A binder to the DUF4351 domain-containing protein from Oscillatoriales faces a mixed chemical problem. The target's helices present greasy side chains, which favor burial, right beside charged and hydroxyl-bearing ones, which need water or a polar partner. The binder here is a nanobody, and it has to accommodate both kinds on one surface.

Target sequence: MPFMTSFEIDGRLKSSRESVIAVLETRFGSVPDACQEQVNRLEDLTLLQQLLKQAVTVASIAAFEEILADI

Starting nanobody: QVQLQESGGGLVQAGDSLRLSCAASGRIISIILMGWFRQAPGKEREFVAASDDTPDYADSVKGRFTISRNNAKNTVYLQMNSLKPEDTAVYYCVALVTYYDDDSGYDKIGLYWGQGTQVTVSS

Backbone model:
Amino acid sequence: MPFMTSFEIDGRLKSSRESVIAVLETRFGSVPDACQEQVNRLEDLTLLQQLLKQAVTVASIAAFEEILADI
Amino acid sequence: QVQLQESGGGLVQAGDSLRLSCAASGRIISIILMGWFRQAPGKEREFVAASDDTPDYADSVKGRFTISRNNAKNTVYLQMNSLKPEDTAVYYCVALVTYYDDDSGYDKIGLYWGQGTQVTVSS
């Protein structure tokens, strides 16, 4: 595993969270504050990339919120 | 930073086939996912198909539509067989792309949409 500094990890987490929210905003307009808060608390880059793909494909914001509830 | 160019739409009869293409260009490090959405008159834009590692399809198109990619050309295709009047819509290409952001000095991910191509299926 290549070494990343905590600064680099934090930067990737922030960018990944912003991307998930931006995709949802593009598709659905507004994103509920609770949904944004849940995404912004995530600290797993792999999970965020999976959520990013799901943000593109889900049928509704409610469907995305259900995915968030199961994690 | 990234542009999507769609082609292949048109007017066809029920039962016909069409093949849509969408090429991504610009500052691209990698393409995470490419796919298609559609919007019929008076309806919301809906998911049709997406390809990352494995293809995923809306139930209404399974068995009739096939998504494929040419990664060397940053191009996604949608083969649409057995077309029905219900498939009439503007079809939008979508791409989830990693690019280098000069301002931050980091790779970033952006979602990009094409301008759409009209598919009309007459009975």
């Amino acid at each position: 595993m290549p070494f990343m500094t905590s600064f680099e990890i934090d930067g990737r987490l922030k960018s990944s969270r912003e991307s998930v929210i931006a995709v949802l905003e593009t598709r659905f307009g507004s994103v509920p504050d609770a949904c944004q808060e849940q995404v912004n608390r995530l600290e797993d880059l792999t999970l965020l990339q999976q959520l990013l793909k799901q943000a593109v494909t889900v049928a509704s914001i409610a469907a995305f919120e259900e995915i968030l509830a199961d994690i | 930073q990234v542009q999507l160019q769609e082609s292949g739409g048109g007017l066809v009869q029920a039962g016909d086939s069409l093949r849509l293409s969408c090429a991504a260009s610009g500052r691209i490090i990698s393409i995470i996912l490419m796919g298609w959405f559609r919007q019929a008159p008076g309806k919301e834009r809906e998911f049709v198909a997406a390809s990352d590692d494995t293809p995923d399809y809306a139930d209404s198109v399974k068995g009739r539509f096939t998504i494929s990619r040419n990664n060397a050309k940053n191009t996604v295709y949608l083969q649409m067989n057995s077309l029905k009047p219900e498939d009439t819509a503007v079809y939008y290409c979508v791409a989830l792309v990693t690019y280098y952001d000069d301002d931050s000095g980091y790779d970033k991910i952006g979602l990009y949409w094409g301008q759409g191509t009209q598919v009309t299926v007459s009975s």

All structures and outcomes here are computed, so every statement about binding rests on a prediction for the interface and not on a measurement. Residues are numbered sequentially along each chain, not by an antibody scheme. Each step makes one or more substitutions in the template, the best design up to that point, and is compared with it.

At the start, the nanobody's CDR1 and CDR2 meet target K53. Its CDR3 reaches target F7, S19, V23 and L52, and its framework lies against target T26, R27, V56 and T57.

Step 1. What happens with D to E at position 53, a CDR2 residue that only grazes target K53?

Result: Predicted affinity is essentially unchanged, and the template stays. The glutamate finds no lasting partner, and binder I109 loses a backbone hydrogen bond to target S19. Extra reach appears to add nothing here.

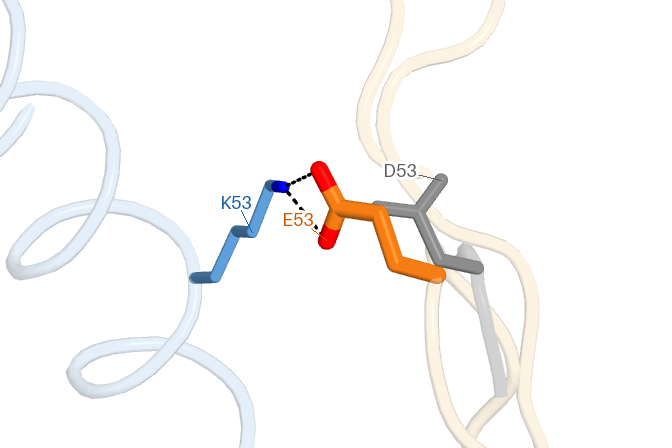
D to E at position 53 beside target K53, with the old side chain gray, the new one orange and target residues blue. Throughout, dashed lines are the polar contacts of just the one model drawn; the text follows the consensus of the predictions, so the two can differ.

Step 2. How does CDR3 respond to L to K at position 96, Y to W at position 106 and D to R at position 107? The leucine rests on target L52 and V56, the tyrosine meets target F7, and the aspartate brushes target S15.

Result: Computed binding goes down sharply, so none is kept. The model cannot place the nanobody reliably. A lysine among hydrophobic neighbors is a plausible cause, but its effect cannot be separated from the others.

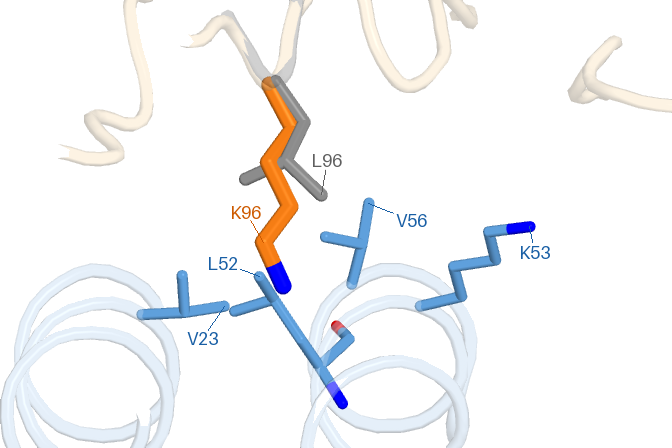
L to K at position 96, overlaid on the template's pose, with target V23, L52, K53 and V56.

Step 3. What does L to W at position 111 do, where the CDR3 leucine touches target V23?

Result: The design is about as likely to bind as before, by the model, and leucine stays. Tryptophan contacts target V23 and V56, while binder Y106 picks up target G11. The large ring evidently fits without a net benefit.

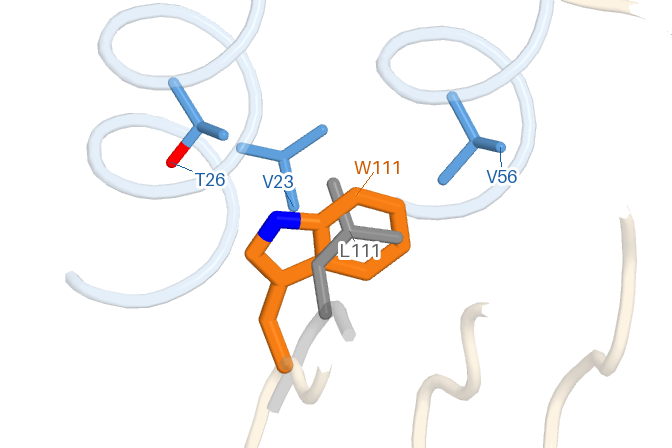
L to W at position 111, with target V23, T26 and V56.

Step 4. What follows from Y to R at position 106, replacing the CDR3 ring that lies against target F7?

Result: Predicted affinity increases, and this becomes the template. The arginine has no steady partner. Binder L111 gains target R27, while binder F37 leaves target V56 and binder I109 loses its backbone hydrogen bond to target S19. These contacts do not explain the gain.

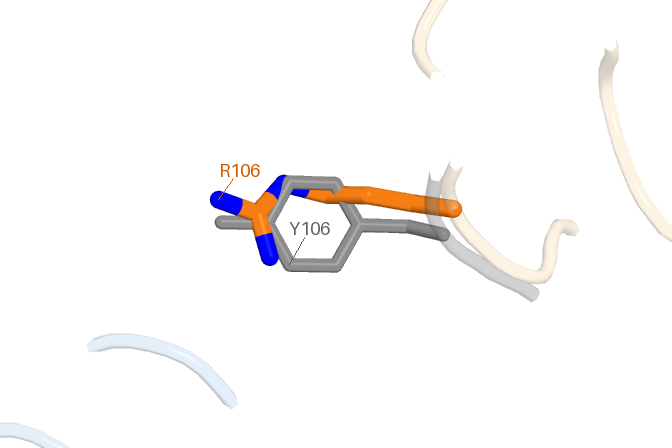
Y to R at position 106, with the old binder overlaid on the new pose and no target residue near enough to draw.

Step 5. What is the effect of D to A at position 52, where the CDR2 aspartate leans on target K53 and forms a salt bridge with it?

Result: Computed binding holds level, and the template is retained. Alanine still touches target K53 but cannot pair with its charge. The salt bridge seems dispensable in this pose, perhaps because water competes for it.

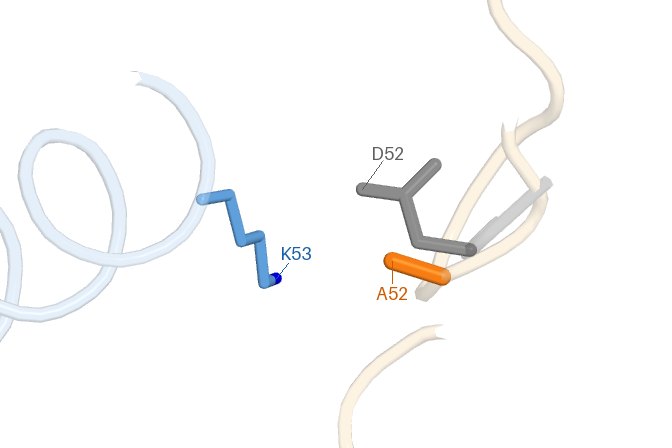
D to A at position 52, with target K53.

Step 6. How about D to Y at position 52, replacing that same partner of target K53?

Result: The modelled interface deteriorates, so aspartate stays. The nanobody shifts and the tyrosine settles against target Q49 and L52. Binder I32 loses target K53, and binder I109 loses target L52. Since alanine is tolerated, bulk is a likelier cause than the missing charge.

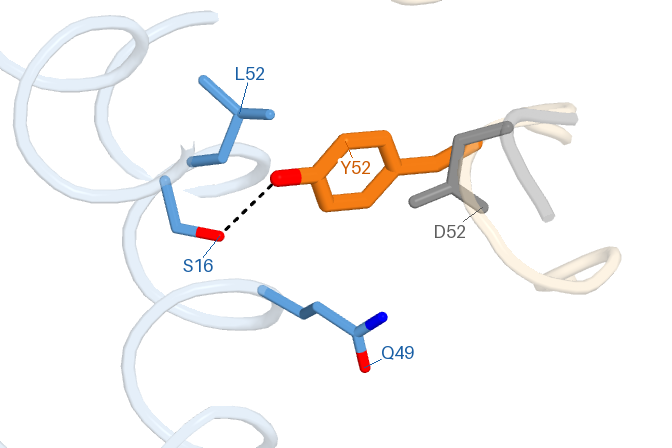
D to Y at position 52, with the old binder overlaid on the new pose near target S16, Q49 and L52.

Step 7. What comes of L to V at position 96, the CDR3 contact with target L52 and V56?

Result: This substitution is expected to reduce affinity and is dropped. Valine touches target V23 instead, and the pose moves. Binder L33 and F37 find new contacts, but F37 loses target R27, and binder I32 and D52 no longer nestle against target K53. Valine may be too short to span leucine's site.

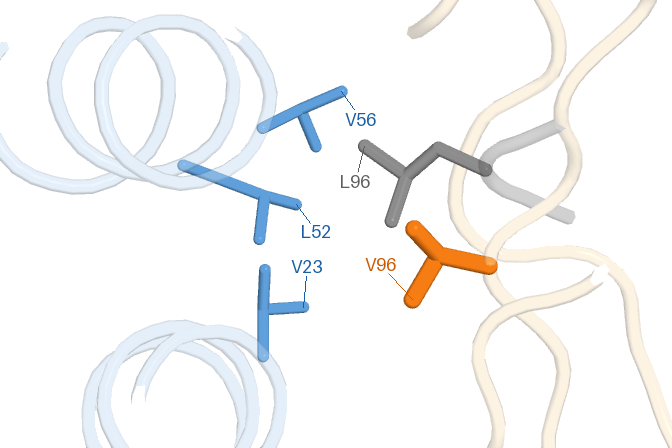
L to V at position 96, with target V23, L52 and V56.

Step 8. What happens with L to E at position 33, where the CDR1 leucine lies against target K53?

Result: The design is far less likely to bind, by the model, and is set aside. No dependable binding arrangement emerges. An acid beside a lysine can look attractive, but the leucine may be covering lysine's hydrocarbon stem, a job that suits a carboxylate poorly.

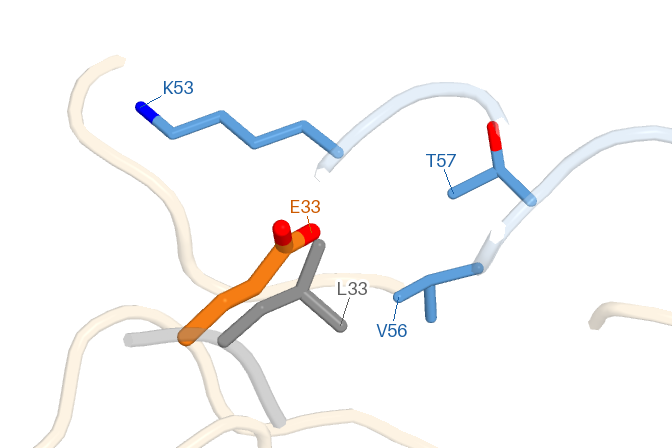
L to E at position 33, with target K53, V56 and T57.

Step 9. How does L to Y at position 111 fare? In the current template, this CDR3 leucine contacts target T26, R27 and V56.

Result: Computed binding goes down, and leucine remains. Tyrosine touches only target V23, and binder L96 loses target V56. Elsewhere, binder R106 meets target F7, binder D107 pairs with target R12, and binder K108 touches target S15. These additions apparently fail to make up for the lost packing.

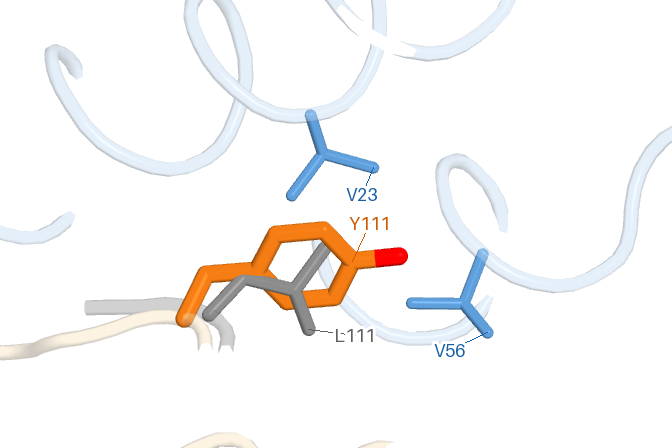
L to Y at position 111, with the old binder overlaid on the new pose near target V23 and V56.

Step 10. What do L to N at position 33, L to I at position 96 and I to V at position 109 do together? In the template, binder L33 touches target K53, binder L96 touches target L52 and V56, and binder I109 in CDR3 touches target S19 and L52.

Result: Predicted affinity decreases steeply, and all are discarded. The model gives no trustworthy placement. A polar residue at position 33 is suspect, though the reshaped CDR3 side chains could also contribute.

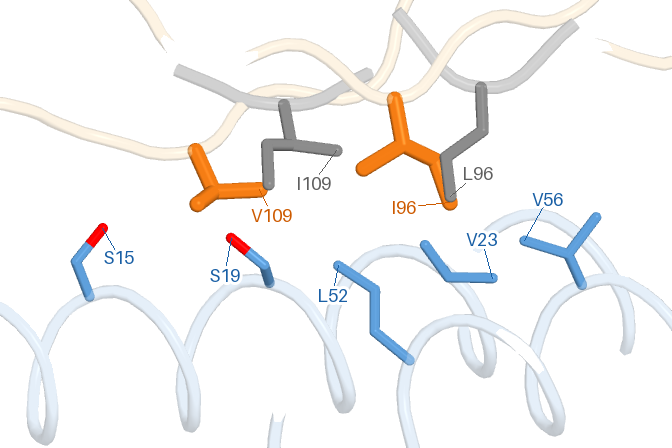
L to I at position 96 and I to V at position 109, with target S15, S19, V23, L52 and V56.

Step 11. What about L to Q at position 33, D to Q at position 52 and L to W at position 111? The first two original residues contact target K53, the aspartate through a salt bridge, and the third contacts target T26, R27 and V56.

Result: The modelled interface deteriorates badly, leaving the template as it is. The nanobody's placement is again uncertain. Tryptophan at 111 and loss of charge at 52 are each tolerated in earlier steps, which points tentatively to position 33.

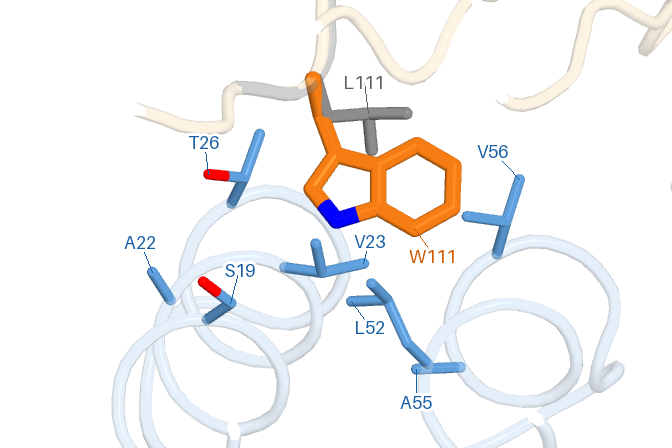
L to W at position 111, overlaid on the template's pose, with nearby target residues including V23, T26 and V56.

Step 12. What does I to M at position 109 change, where the CDR3 isoleucine sits against target S19 and L52?

Result: By the model, the design is less likely to bind, so isoleucine stays. Methionine keeps target L52 but loses target S19. Its flexible chain may bring nothing to replace that contact.

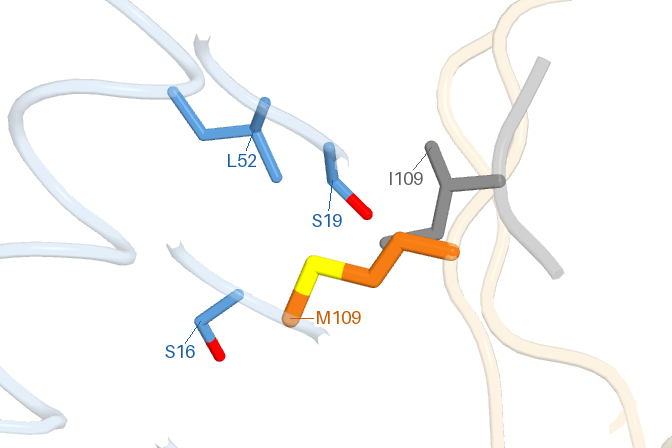
I to M at position 109, with target S16, S19 and L52.

Step 13. What does L to Q at position 33 do alone, replacing the CDR1 contact with target K53?

Result: Computed binding goes down heavily, and the substitution is not kept. The model finds no convincing pose, so this change could by itself account for step 11. Neutral glutamine fares as poorly as glutamate, suggesting that this template needs a nonpolar residue here.

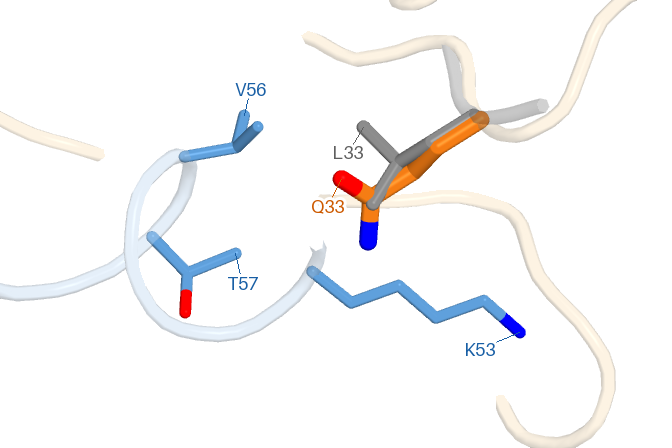
L to Q at position 33, with target K53, V56 and T57.

Step 14. What follows from P to T at position 55, V to A at position 97 and L to F at position 111? The CDR2 proline and CDR3 valine have no steady target contacts, while the leucine meets target T26, R27 and V56.

Result: Predicted affinity increases greatly, and all three enter the template. The pose shifts, with binder F111 lying against target V23, T26 and R27 and making a backbone hydrogen bond to T26. Binder T55 and A97 still have no steady partners. Framework residues F37 and F47 gain target V56, and binder T54 hydrogen-bonds to target K53, which binder I32, L33 and D52 no longer press against. The nanobody seems better seated, but this step alone cannot assign the credit.

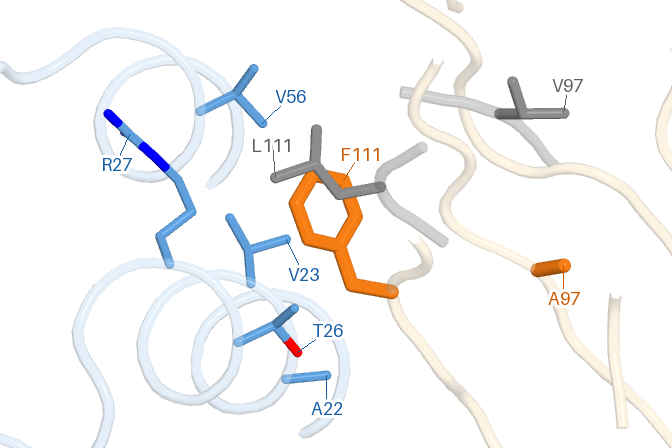
L to F at position 111 and V to A at position 97, with target A22, V23, T26, R27 and V56.

Step 15. What happens with F to L at position 111, keeping binder T55 and A97? The phenylalanine contacts target V23, T26 and R27, with a backbone hydrogen bond to T26.

Result: The reversal is expected to reduce affinity greatly, so phenylalanine stays. Leucine touches the same residues plus target V56, but the hydrogen bond disappears and the pose shifts. Binder L33 and D52 return to target K53, while binder F37 and F47 lose target V56 and binder T54 loses its hydrogen bond. Phenylalanine therefore matters in this background. Its particular shape may be the reason, since neither tryptophan nor tyrosine helps earlier templates.

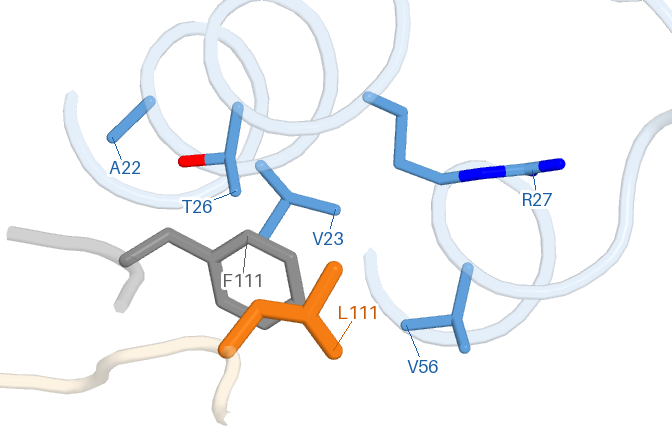
F to L at position 111, with target A22, V23, T26, R27 and V56.

Step 16. How does the design respond to D to K at position 56, I to T at position 109 and F to P at position 111? The CDR2 aspartate forms a salt bridge with target K53. The isoleucine touches target S15, E18 and S19, with a backbone hydrogen bond to E18, and the phenylalanine engages target V23, T26 and R27.

Result: The modelled interface deteriorates severely, and none carries forward. In a shifted pose, binder K56 touches target T57, binder T109 makes backbone hydrogen bonds to target S15 and S19, and binder P111 meets target S19 and V23. CDR1 returns to target K53, while binder T54 loses its bond there. Losing the ring and reversing a paired charge are both plausible causes.

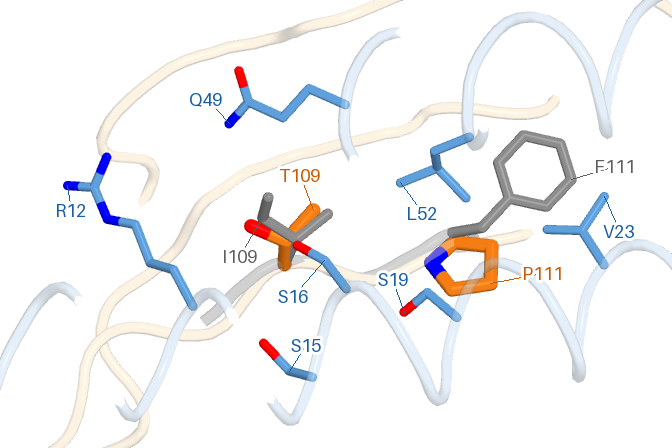
I to T at position 109 and F to P at position 111, with the old binder overlaid on the new pose near target S15, S19, V23 and L52.

Step 17. What is the effect of I to R at position 109, where isoleucine lies along target S15, E18 and S19 and makes a backbone hydrogen bond to E18?

Result: Computed binding goes up, and arginine joins the template. It keeps those neighbors but now hydrogen-bonds to target S19 instead of E18. Binder R106 gains a salt bridge with target E18 and binder F111 adds target A22, although binder L96 loses target V23. A long chain with a hydrogen-bonding tip probably suits this polar stretch of helix.

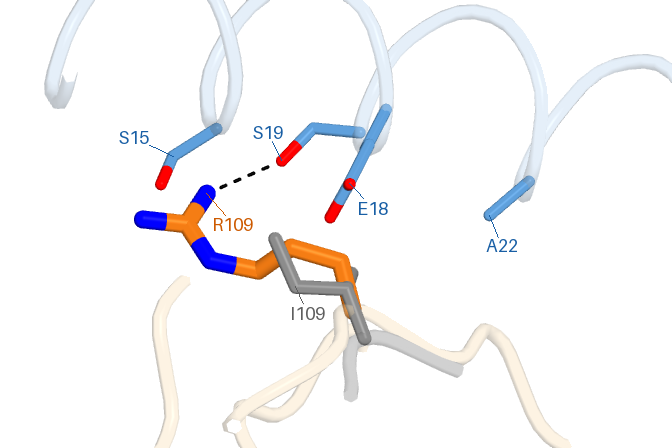
I to R at position 109, with target S15, E18, S19 and A22.

Step 18. What comes of L to Y at position 96, where the CDR3 leucine now touches target S19 and L52?

Result: The design is much less likely to bind, by the model, and leucine is retained. Tyrosine keeps both neighbors, adds target V23 and hydrogen-bonds to target S19, while binder L33 gains target K53 and V56. However, the salt bridges from binder D53 to target K53 and from binder R106 to target E18 are lost, and R106 also leaves the like-charged target K14. The larger ring may disturb the fit around it.

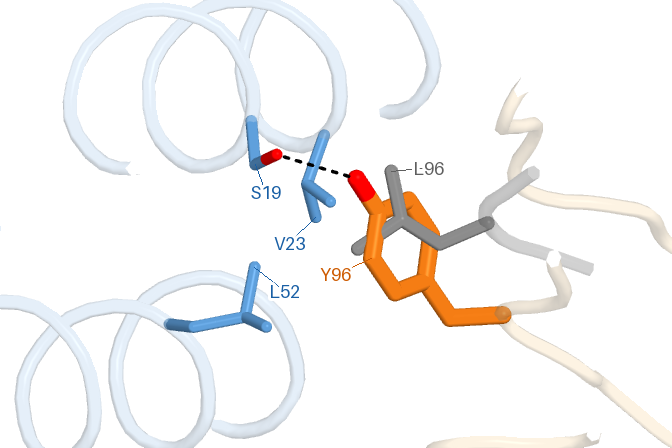
L to Y at position 96, with target S19, V23 and L52.

The best design overall comes from step 17. It carries P to T at position 55, V to A at position 97, Y to R at position 106, I to R at position 109 and L to F at position 111. Its predicted affinity is far above the starting nanobody's, and the model is confident in its interface.

Final nanobody: QVQLQESGGGLVQAGDSLRLSCAASGRIISIILMGWFRQAPGKEREFVAASDDTTDYADSVKGRFTISRNNAKNTVYLQMNSLKPEDTAVYYCVALATYYDDDSGRDKRGFYWGQGTQVTVSS

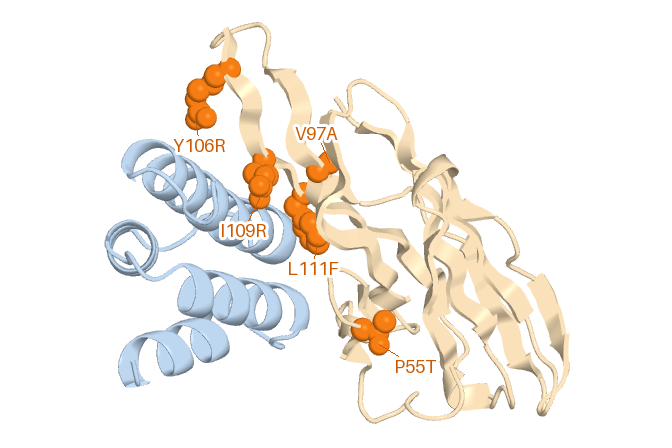
The whole final complex, with the target pale blue, the binder pale orange and side chains that differ from the start as orange spheres.

The predictions favor a hydrophobic center with polar partners around it. Phenylalanine at binder position 111 has the clearest support, covering target A22, V23, T26 and R27. Leucine at position 96 fits against target S19 and L52, where both smaller valine and larger tyrosine lower computed binding. Framework residues F37, F47 and W113 add aromatic surface along target T26, R27, V56 and T57, though they are never varied.

Around that center, the model favors arginine at position 109 along target S15, E18 and S19, and arginine at position 106, which ends up paired with target E18 despite nearby target K14. Target K53 receives salt bridges from binder D52, D53 and D56 and a hydrogen bond from binder T54. These may not all be needed, since alanine at position 52 is tolerated in an earlier pose.

The predictions argue against disturbing the leucine at 96 or the phenylalanine at 111. In earlier templates they also disfavor a bulky ring at 52, methionine at 109 and polar residues at 33, although that last position is not retested after it leaves the interface. Extra contacts from one side chain are no guarantee of higher predicted affinity, so judge each substitution by what it does to the whole interface.